# Nanobody variants against a Sinomicrobium THUMP domain-containing protein

The target is a THUMP domain-containing protein from Sinomicrobium: MLRYLKFLIRSTNQHGIHSPFVYVYVTRGLYRGRKYKGPKHRRILFRTMAYFKSKSIHIADLSDNNLCDALRKYFPGISVKPEGVSDISCYNKPLRPDEVSRFLNETIFKDDHILVLEKIHETPASEDAWQIVKKNTKVTVTVDLFYLGLVFFRKGQVREDFVIRP

The starting nanobody, numbered sequentially like the target: QVQLQESGGGLVQAGGSLRLSCAASGSLNKDDTLGWYRQAPGKEREFVATIRENGITNYADSVKGRFTISRDNAKNTVYLQMNSLKPEDTAVYYCAVYRLTVRGGPSFDYYWGQGTQVTVSS

In silico complex, binder last:
């Protein structure tokens, strides 16, 4: 709760967003998205997938039955693929700085790939991992939604980090 | 396809003013977002200002109150009025157009100008 209050002070709503890419995602995808059931980080993931019309997903921990069941229910046509070849990646493992750094450095991301890191503010380690992501040279745009982080690799777009109220 | 050409850069004393223009070849769509970015030596390109078709503007904190973005849709031109210039404003200034594409999901095409040098001497 106190962590969320500190986040709110740093965050903005749609009126503080200069990027049309981020603005339209926030207003049409995040704020007006379909109501899904489950934890907030999963509901945001599903709204993100629906907005970007993702057809394939990489799931870092395939033993997550709640995620897999929800994907079958909400996205029955979705293909599960390895990292680097999917439209979107869900990093649903505990965020550790060294593991996240290795994942970013060893994976070749398509220009339009979306990496989703769950629970980026849950522990000091996850906070450190999130800072590593924001400084990685492959990363162009990040969106901090408190419950998860969105990571984009869009070439031609300047490096920018947004902190957005979910 | 949009081609962008900036003009109006130059050398100016601190406290002075410059007005940048960016002419687009071809038609701007009414939903395009127009913007200015800058890149100082040894630094990454950074956001300066944007303006949407509906007139909503956004500014980087470092330029808020000093810079004004405007657009003239009839001339396919975006302007950046820069007042109270500081040496820290020294950079190459780039014009940008963000164009929404809707096929296969929401996306944006980005068009960049070649840049114009602004040098602010102390």
């Amino acid at each position: 709760m106190l962590r969320y209050l500190k986040f709110l002070i740093r965050s903005t709503n749609q009126h503080g967003i200069h990027s049309p890419f981020v603005y339209v995602y926030v207003t049409r995808g995040l704020y007006r998205g379909r109501k899904y059931k489950g934890p907030k980080h999963r509901r945001i993931l599903f709204r993100t997938m629906a907005y970007f019309k993702s057809k394939s997903i990489h799931i870092a921990d395939l033993s997550d039955n709640n995620l897999c069941d929800a994907l079958r229910k909400y996205f029955p046509g979705i293909s599960v693929k390895p990292e680097g070849v999917s439209d979107i990646s869900c990093y649903n493992k505990p965020l550790r700085p060294d593991e996240v750094s290795r994942f970013l450095n060893e994976t070749i991301f398509k220009d339009d790939h979306i990496l989703v890191l769950e629970k980026i503010h849950e522990t000091p380690a996850s906070e450190d991992a999130w800072q590593i992501v924001k400084k990685n040279t492959k990363v162009t745009v990040t969106v901090d939604l408190f419950y998860l982080g969105l990571v984009f690799f869009r070439k031609g777009q300047v490096r920018e980090d947004f902190v957005i109220r979910p | 396809q949009v081609q962008l050409q900036e003009s109006g850069g130059g050398l100016v004393q601190a406290g002075g003013s410059l007005r940048l223009s960016c002419a687009a070849s071809g038609s701007l769509n009414k939903d395009d977002t127009l913007g200015w970015y800058r890149q100082a030596p040894g630094k990454e390109r950074e956001f300066v200002a944007t303006i949407r078709e509906n007139g909503i503007t956004n500014y980087a904190d470092s330029v808020k109150g000093r810079f004004t973005i405007s657009r003239d849709n009839a001339k396919n031109t975006v302007y950046l009025q820069m007042n109270s210039l500081k040496p820290e404003d020294t950079a190459v200034y780039y014009c940008a157009v963000y164009r929404l594409t809707v096929r296969g999901g929401p996306s944006f095409d980005y068009y960049w100008g070649q840049g114009t040098q602004v040098t602010v001497s102390s």

All structures and binding outcomes here are computed predictions, not measurements.

## 1. R52F and Y110F

The binder's R52 (CDR2) hydrogen-bonds to the target's I17 backbone and touches Y23, while Y110 (CDR3) hydrogen-bonds to target R154 and Q157. What if both become phenylalanine?

Prediction: Binding is much stronger, and this variant becomes the parent sequence, the best so far. F52 rests against target H18, P20 and Y23, F110 has no steady contact, and binder N58 loses a hydrogen bond. Ring packing may outweigh the lost bonds, though neither replacement is tested alone.

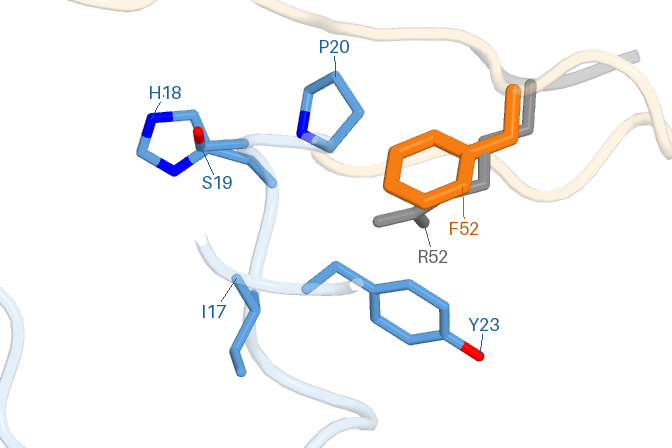
R52F near target H18, P20 and Y23, with the old side chain gray, the new one orange and target residues blue. Only one of the repeated predictions is pictured each time, with dashes for its possible hydrogen bonds; a bond that most other predictions lack is treated as absent in the text.

## 2. N58K and F110D

Binder N58 (CDR2) leans on target H18, and F110 has no lasting contact. How do charges fare here?

Prediction: Binding is far weaker, so the parent sequence stays. No reliable pose emerges to show which charge matters.

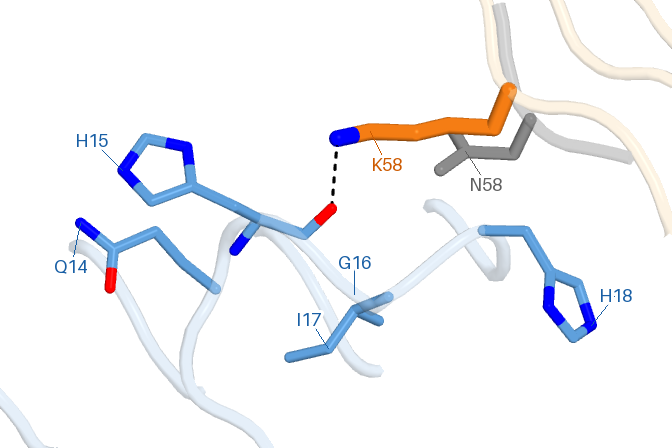
N58K beside target residues Q14 through H18.

## 3. F52W and F110N

Binder F52 contacts target H18, P20 and Y23, whereas F110 lacks a partner. What do a larger ring and an amide do?

Prediction: Binding weakens sharply. N110 hydrogen-bonds to target Q157, but W52 misses H18, binder T50 loses its bond to H18's backbone, and binder P106 leaves target F52. Tryptophan's bulk may disturb the fit.

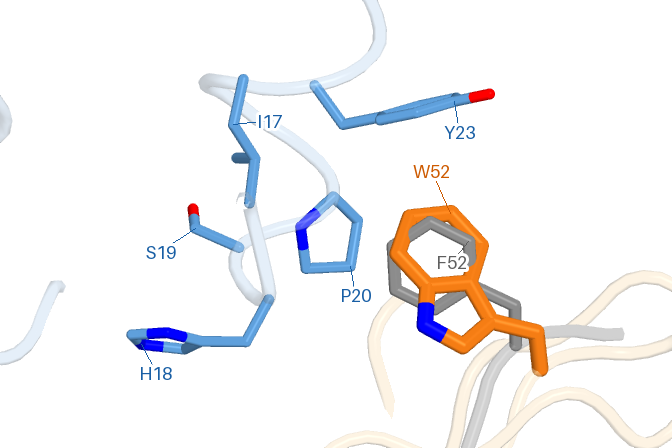
F52W with target H18, P20 and Y23.

## 4. F52Y and S107G

Binder F52 sits against target H18, P20 and Y23, and S107 (CDR3) hydrogen-bonds to target R154. What follows from adding one hydroxyl and removing another?

Prediction: Binding is much weaker, with no dependable pose. Glycine cannot make serine's side-chain bonds, and tyrosine's hydroxyl might crowd its neighbors.

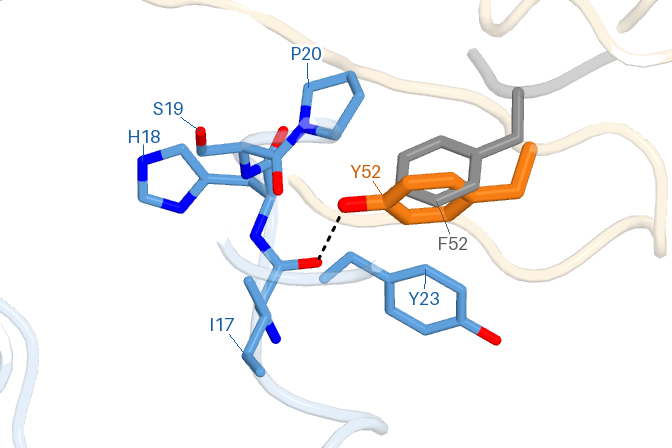
F52Y near target residues I17 through P20 and Y23.

## 5. N58S and F110H

Binder N58 touches target H18, while F110 holds nothing steadily. How do serine and histidine compare?

Prediction: They give far weaker binding. S58 still meets H18 and H110 reaches target Q157, while binder P106 loses target F52. These modest shifts do not explain so large a drop.

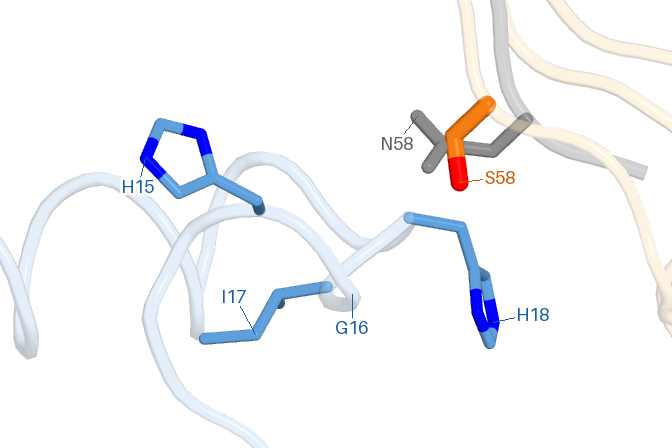
N58S beside target residues H15 through H18.

## 6. Y98G and F108S

In the binder's CDR3, Y98 touches target P20. F108 covers target P20, F21 and V24, and its backbone hydrogen-bonds to R154. What happens without these rings?

Prediction: Binding weakens greatly, and the pose is uncertain. Glycine and serine are probably too small to cover this hydrophobic helix surface.

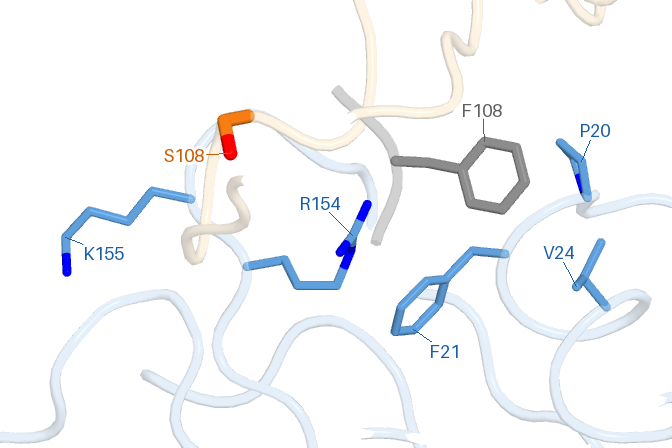
F108S near target P20, F21, V24 and R154, with the variant overlaid on the parent pose.

## 7. T33Y and T50P

Binder T33 (CDR1) contacts target P20, and T50 (CDR2) hydrogen-bonds to the target's H18 backbone. What comes of replacing both threonines?

Prediction: The result is much weaker binding and no trustworthy pose. Proline cannot donate a hydrogen bond, and tyrosine may be too bulky at 33.

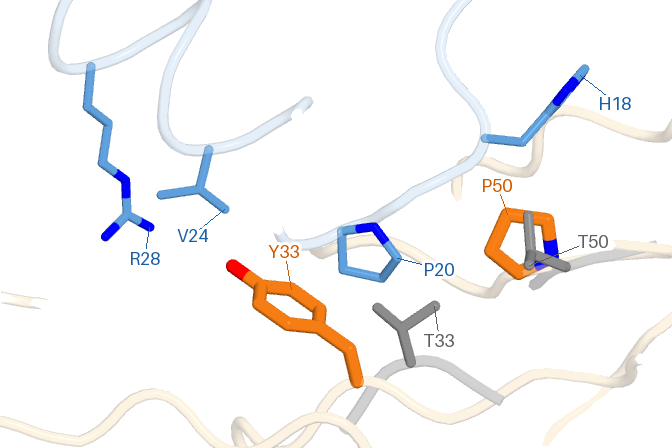
T33Y and T50P with target H18, P20, V24 and R28.

## 8. P106G and F108S

Binder P106 (CDR3) rests on target Y51 and F52, and F108 on target P20, F21 and V24. What if both shrink?

Prediction: Binding is far weaker, without a settled pose. Two hydrophobic side chains are gone, and glycine may also loosen the loop.

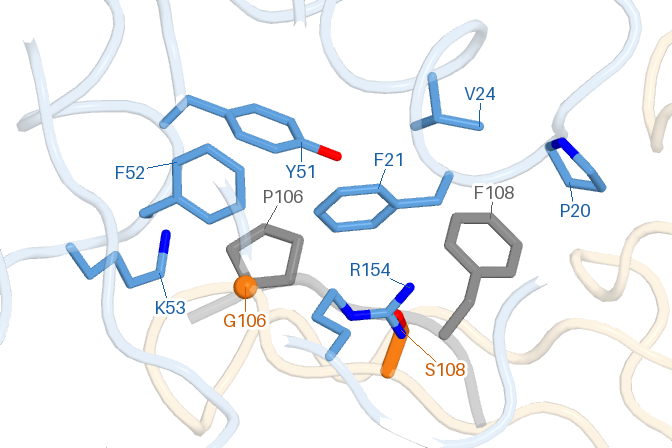
F108S and P106G near target P20, F21, V24, Y51 and F52.

## 9. N58A and P106I

Binder N58 meets target H18, and P106 meets target Y51 and F52. How do two aliphatic replacements perform?

Prediction: Binding falls steeply, and the nanobody cannot be placed reliably. Isoleucine keeps 106 hydrophobic, so proline's shape may matter, although N58A could equally be responsible.

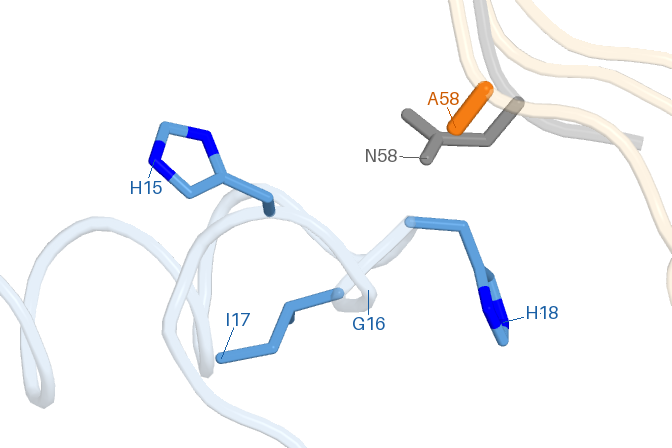
N58A near target residues H15 through H18.

## 10. Y98M and P106Y

Binder Y98 lies against target P20, and P106 against target Y51 and F52. What if the first becomes flexible and the second aromatic?

Prediction: Binding is much weaker. M98 keeps P20, while Y106 touches target V24, R28 and Y51 but not F52. Its wider reach may not make up for losing proline's rigidity or the ring at 98.

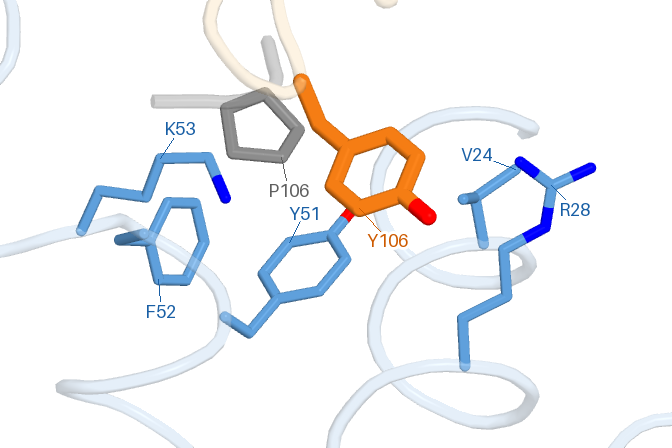
P106Y with target V24, R28, Y51 and F52.

## 11. I56P and F110Y

Neither binder I56 (CDR2) nor F110 steadily touches the target. What does a proline do alongside the original tyrosine?

Prediction: Binding weakens greatly, leaving no credible pose. The starting design accommodates Y110, so proline distorting CDR2 is plausible, though unproven.

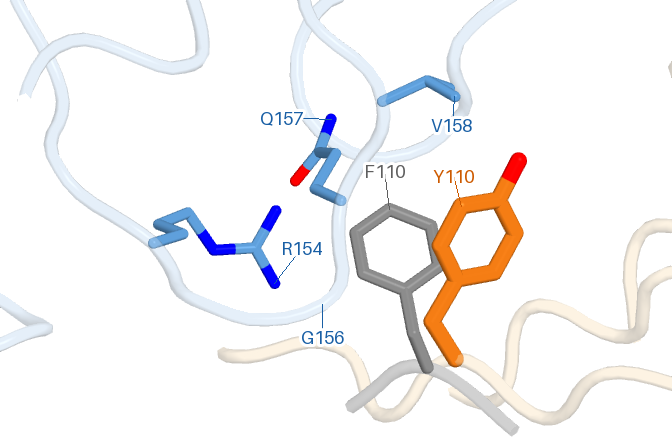
F110Y near target R154, G156, Q157 and V158.

## 12. N58R and V102E

Binder N58 contacts target H18, while V102 (CDR3) has no consistent partner. What is the effect of charging both?

Prediction: Binding is stronger, making this the new parent sequence. R58 lies along target H15, I17 and H18 and hydrogen-bonds to H15's backbone. E102 makes no steady contact. Arginine's long reach and guanidinium group probably suit this loop, though E102 could contribute indirectly.

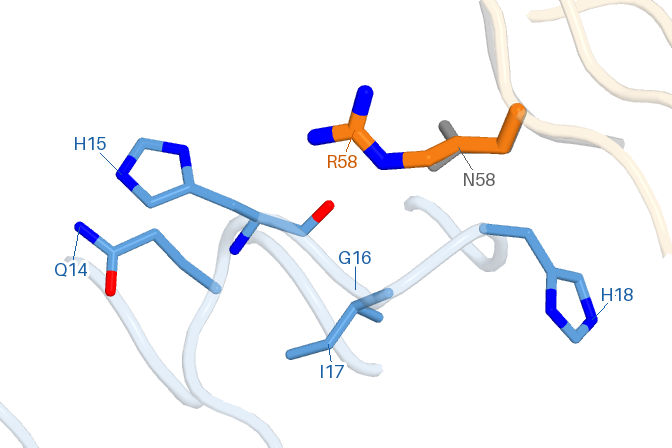
N58R beside target residues Q14 through H18.

## 13. P106A and F108S

Binder P106 touches target Y51 and F52, and F108 spans target P20, F21 and V24. How does alanine pair with serine?

Prediction: Binding is far weaker, and the pose is unresolved. F108S now accompanies large losses with three different partners, suggesting that its ring matters.

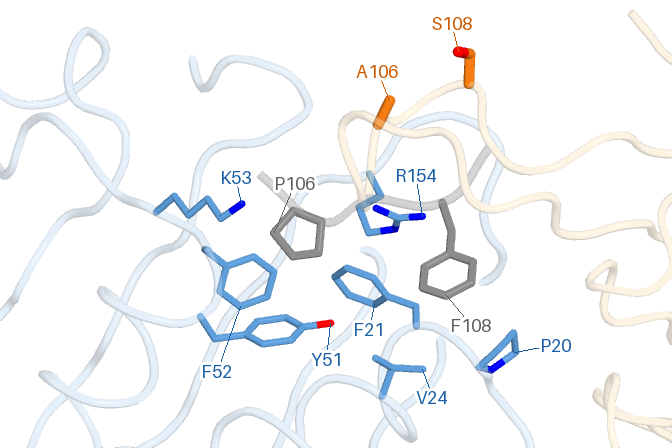
F108S and P106A near target F21, V24, Y51 and F52, with the variant overlaid on the parent pose.

## 14. F52L and P106G

Binder F52 now contacts target H18 and Y23, while P106 contacts target Y51 and F52. What do leucine and glycine bring?

Prediction: They bring much weaker binding, with no convincing pose. Leucine lacks a flat face for the target's rings, and glycine lacks proline's stiffness; either could matter.

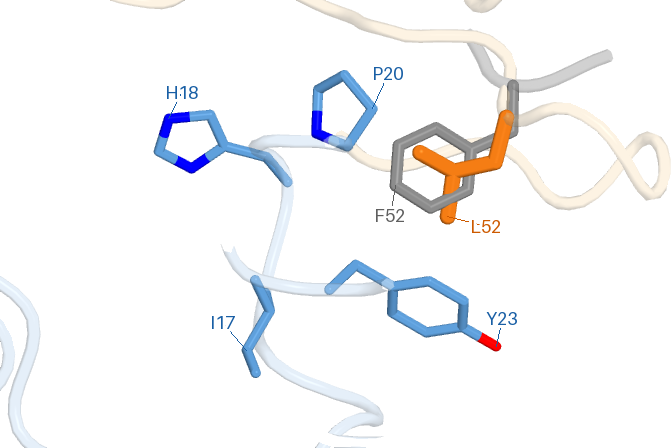
F52L near target I17, H18, P20 and Y23.

## 15. G104Y and P106V

Binder G104 (CDR3) only grazes target F52 and K53, and P106 lies on target Y51 and F52. What does added bulk do?

Prediction: Binding is weaker. Y104 reaches target D112 and binder F110 meets target Q157, but V106 retains only Y51. The loop may depend on the backbone shapes that glycine and proline allow.

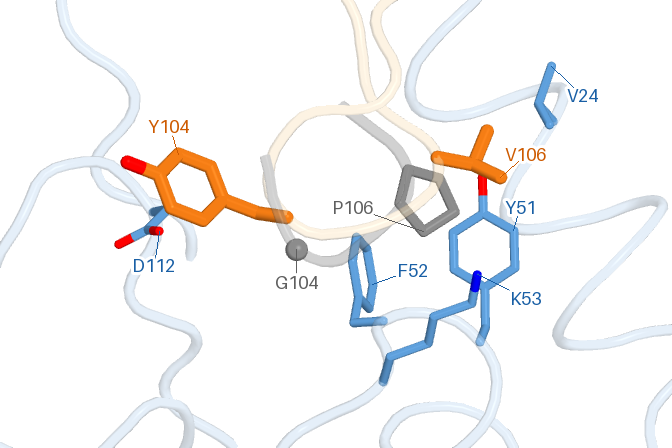
P106V and G104Y with target Y51, F52, K53 and D112.

## 16. I56N and Y98W

Binder I56 has no stable contact, and Y98 touches target P20. How do asparagine and tryptophan fare?

Prediction: Binding strengthens, and both replacements are kept. N56 still has no steady partner, while W98 spreads across target S19, P20, F21 and Q157. The broader ring likely fills this space better, though its effect is not isolated.

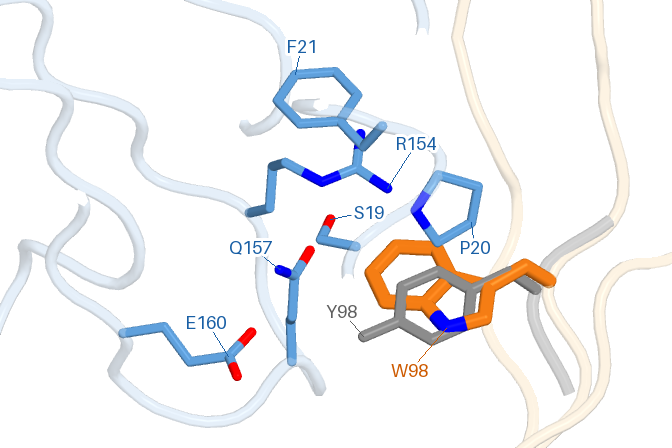
Y98W with target S19, P20, F21 and Q157.

## What does this target want from a binder?

Variant 16 is the best overall, carrying R52F, I56N, N58R, Y98W, V102E and Y110F. Its modeled interface is confident, and its predicted binding is much stronger than the starting nanobody's.

Final sequence: QVQLQESGGGLVQAGGSLRLSCAASGSLNKDDTLGWYRQAPGKEREFVATIFENGNTRYADSVKGRFTISRDNAKNTVYLQMNSLKPEDTAVYYCAVWRLTERGGPSFDFYWGQGTQVTVSS

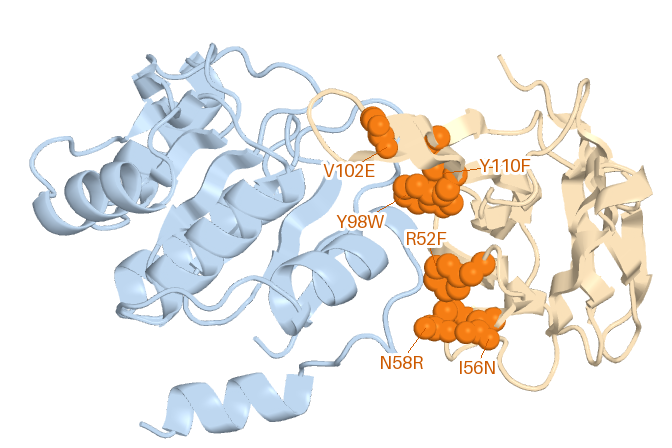
The final complex, with the target pale blue, the binder pale orange and side chains that differ from the start as orange spheres.

The predictions favor aromatic cover for the target's H18 to V24 stretch: phenylalanine at binder 52 and 108, and tryptophan at 98. They also favor hydrogen-bond donors facing the adjoining loop's backbone, with binder R58 reaching target Q14, H15 and I17, and T50 reaching H18.

The best design also keeps binder P106 against target Y51, T33 against P20, and S107 bonded to R154. Its framework contributes too, with F47 on target H18 and Y37, R45 and W112 on target V158.

The predictions disfavor shrinking binder 108, replacing P106, swapping binder F52 even for other aromatics, and introducing proline at 50 or 56. Polar replacements at 110 bring no predicted gain, even when they add contacts. Because every variant changes two residues, these individual preferences remain inferences.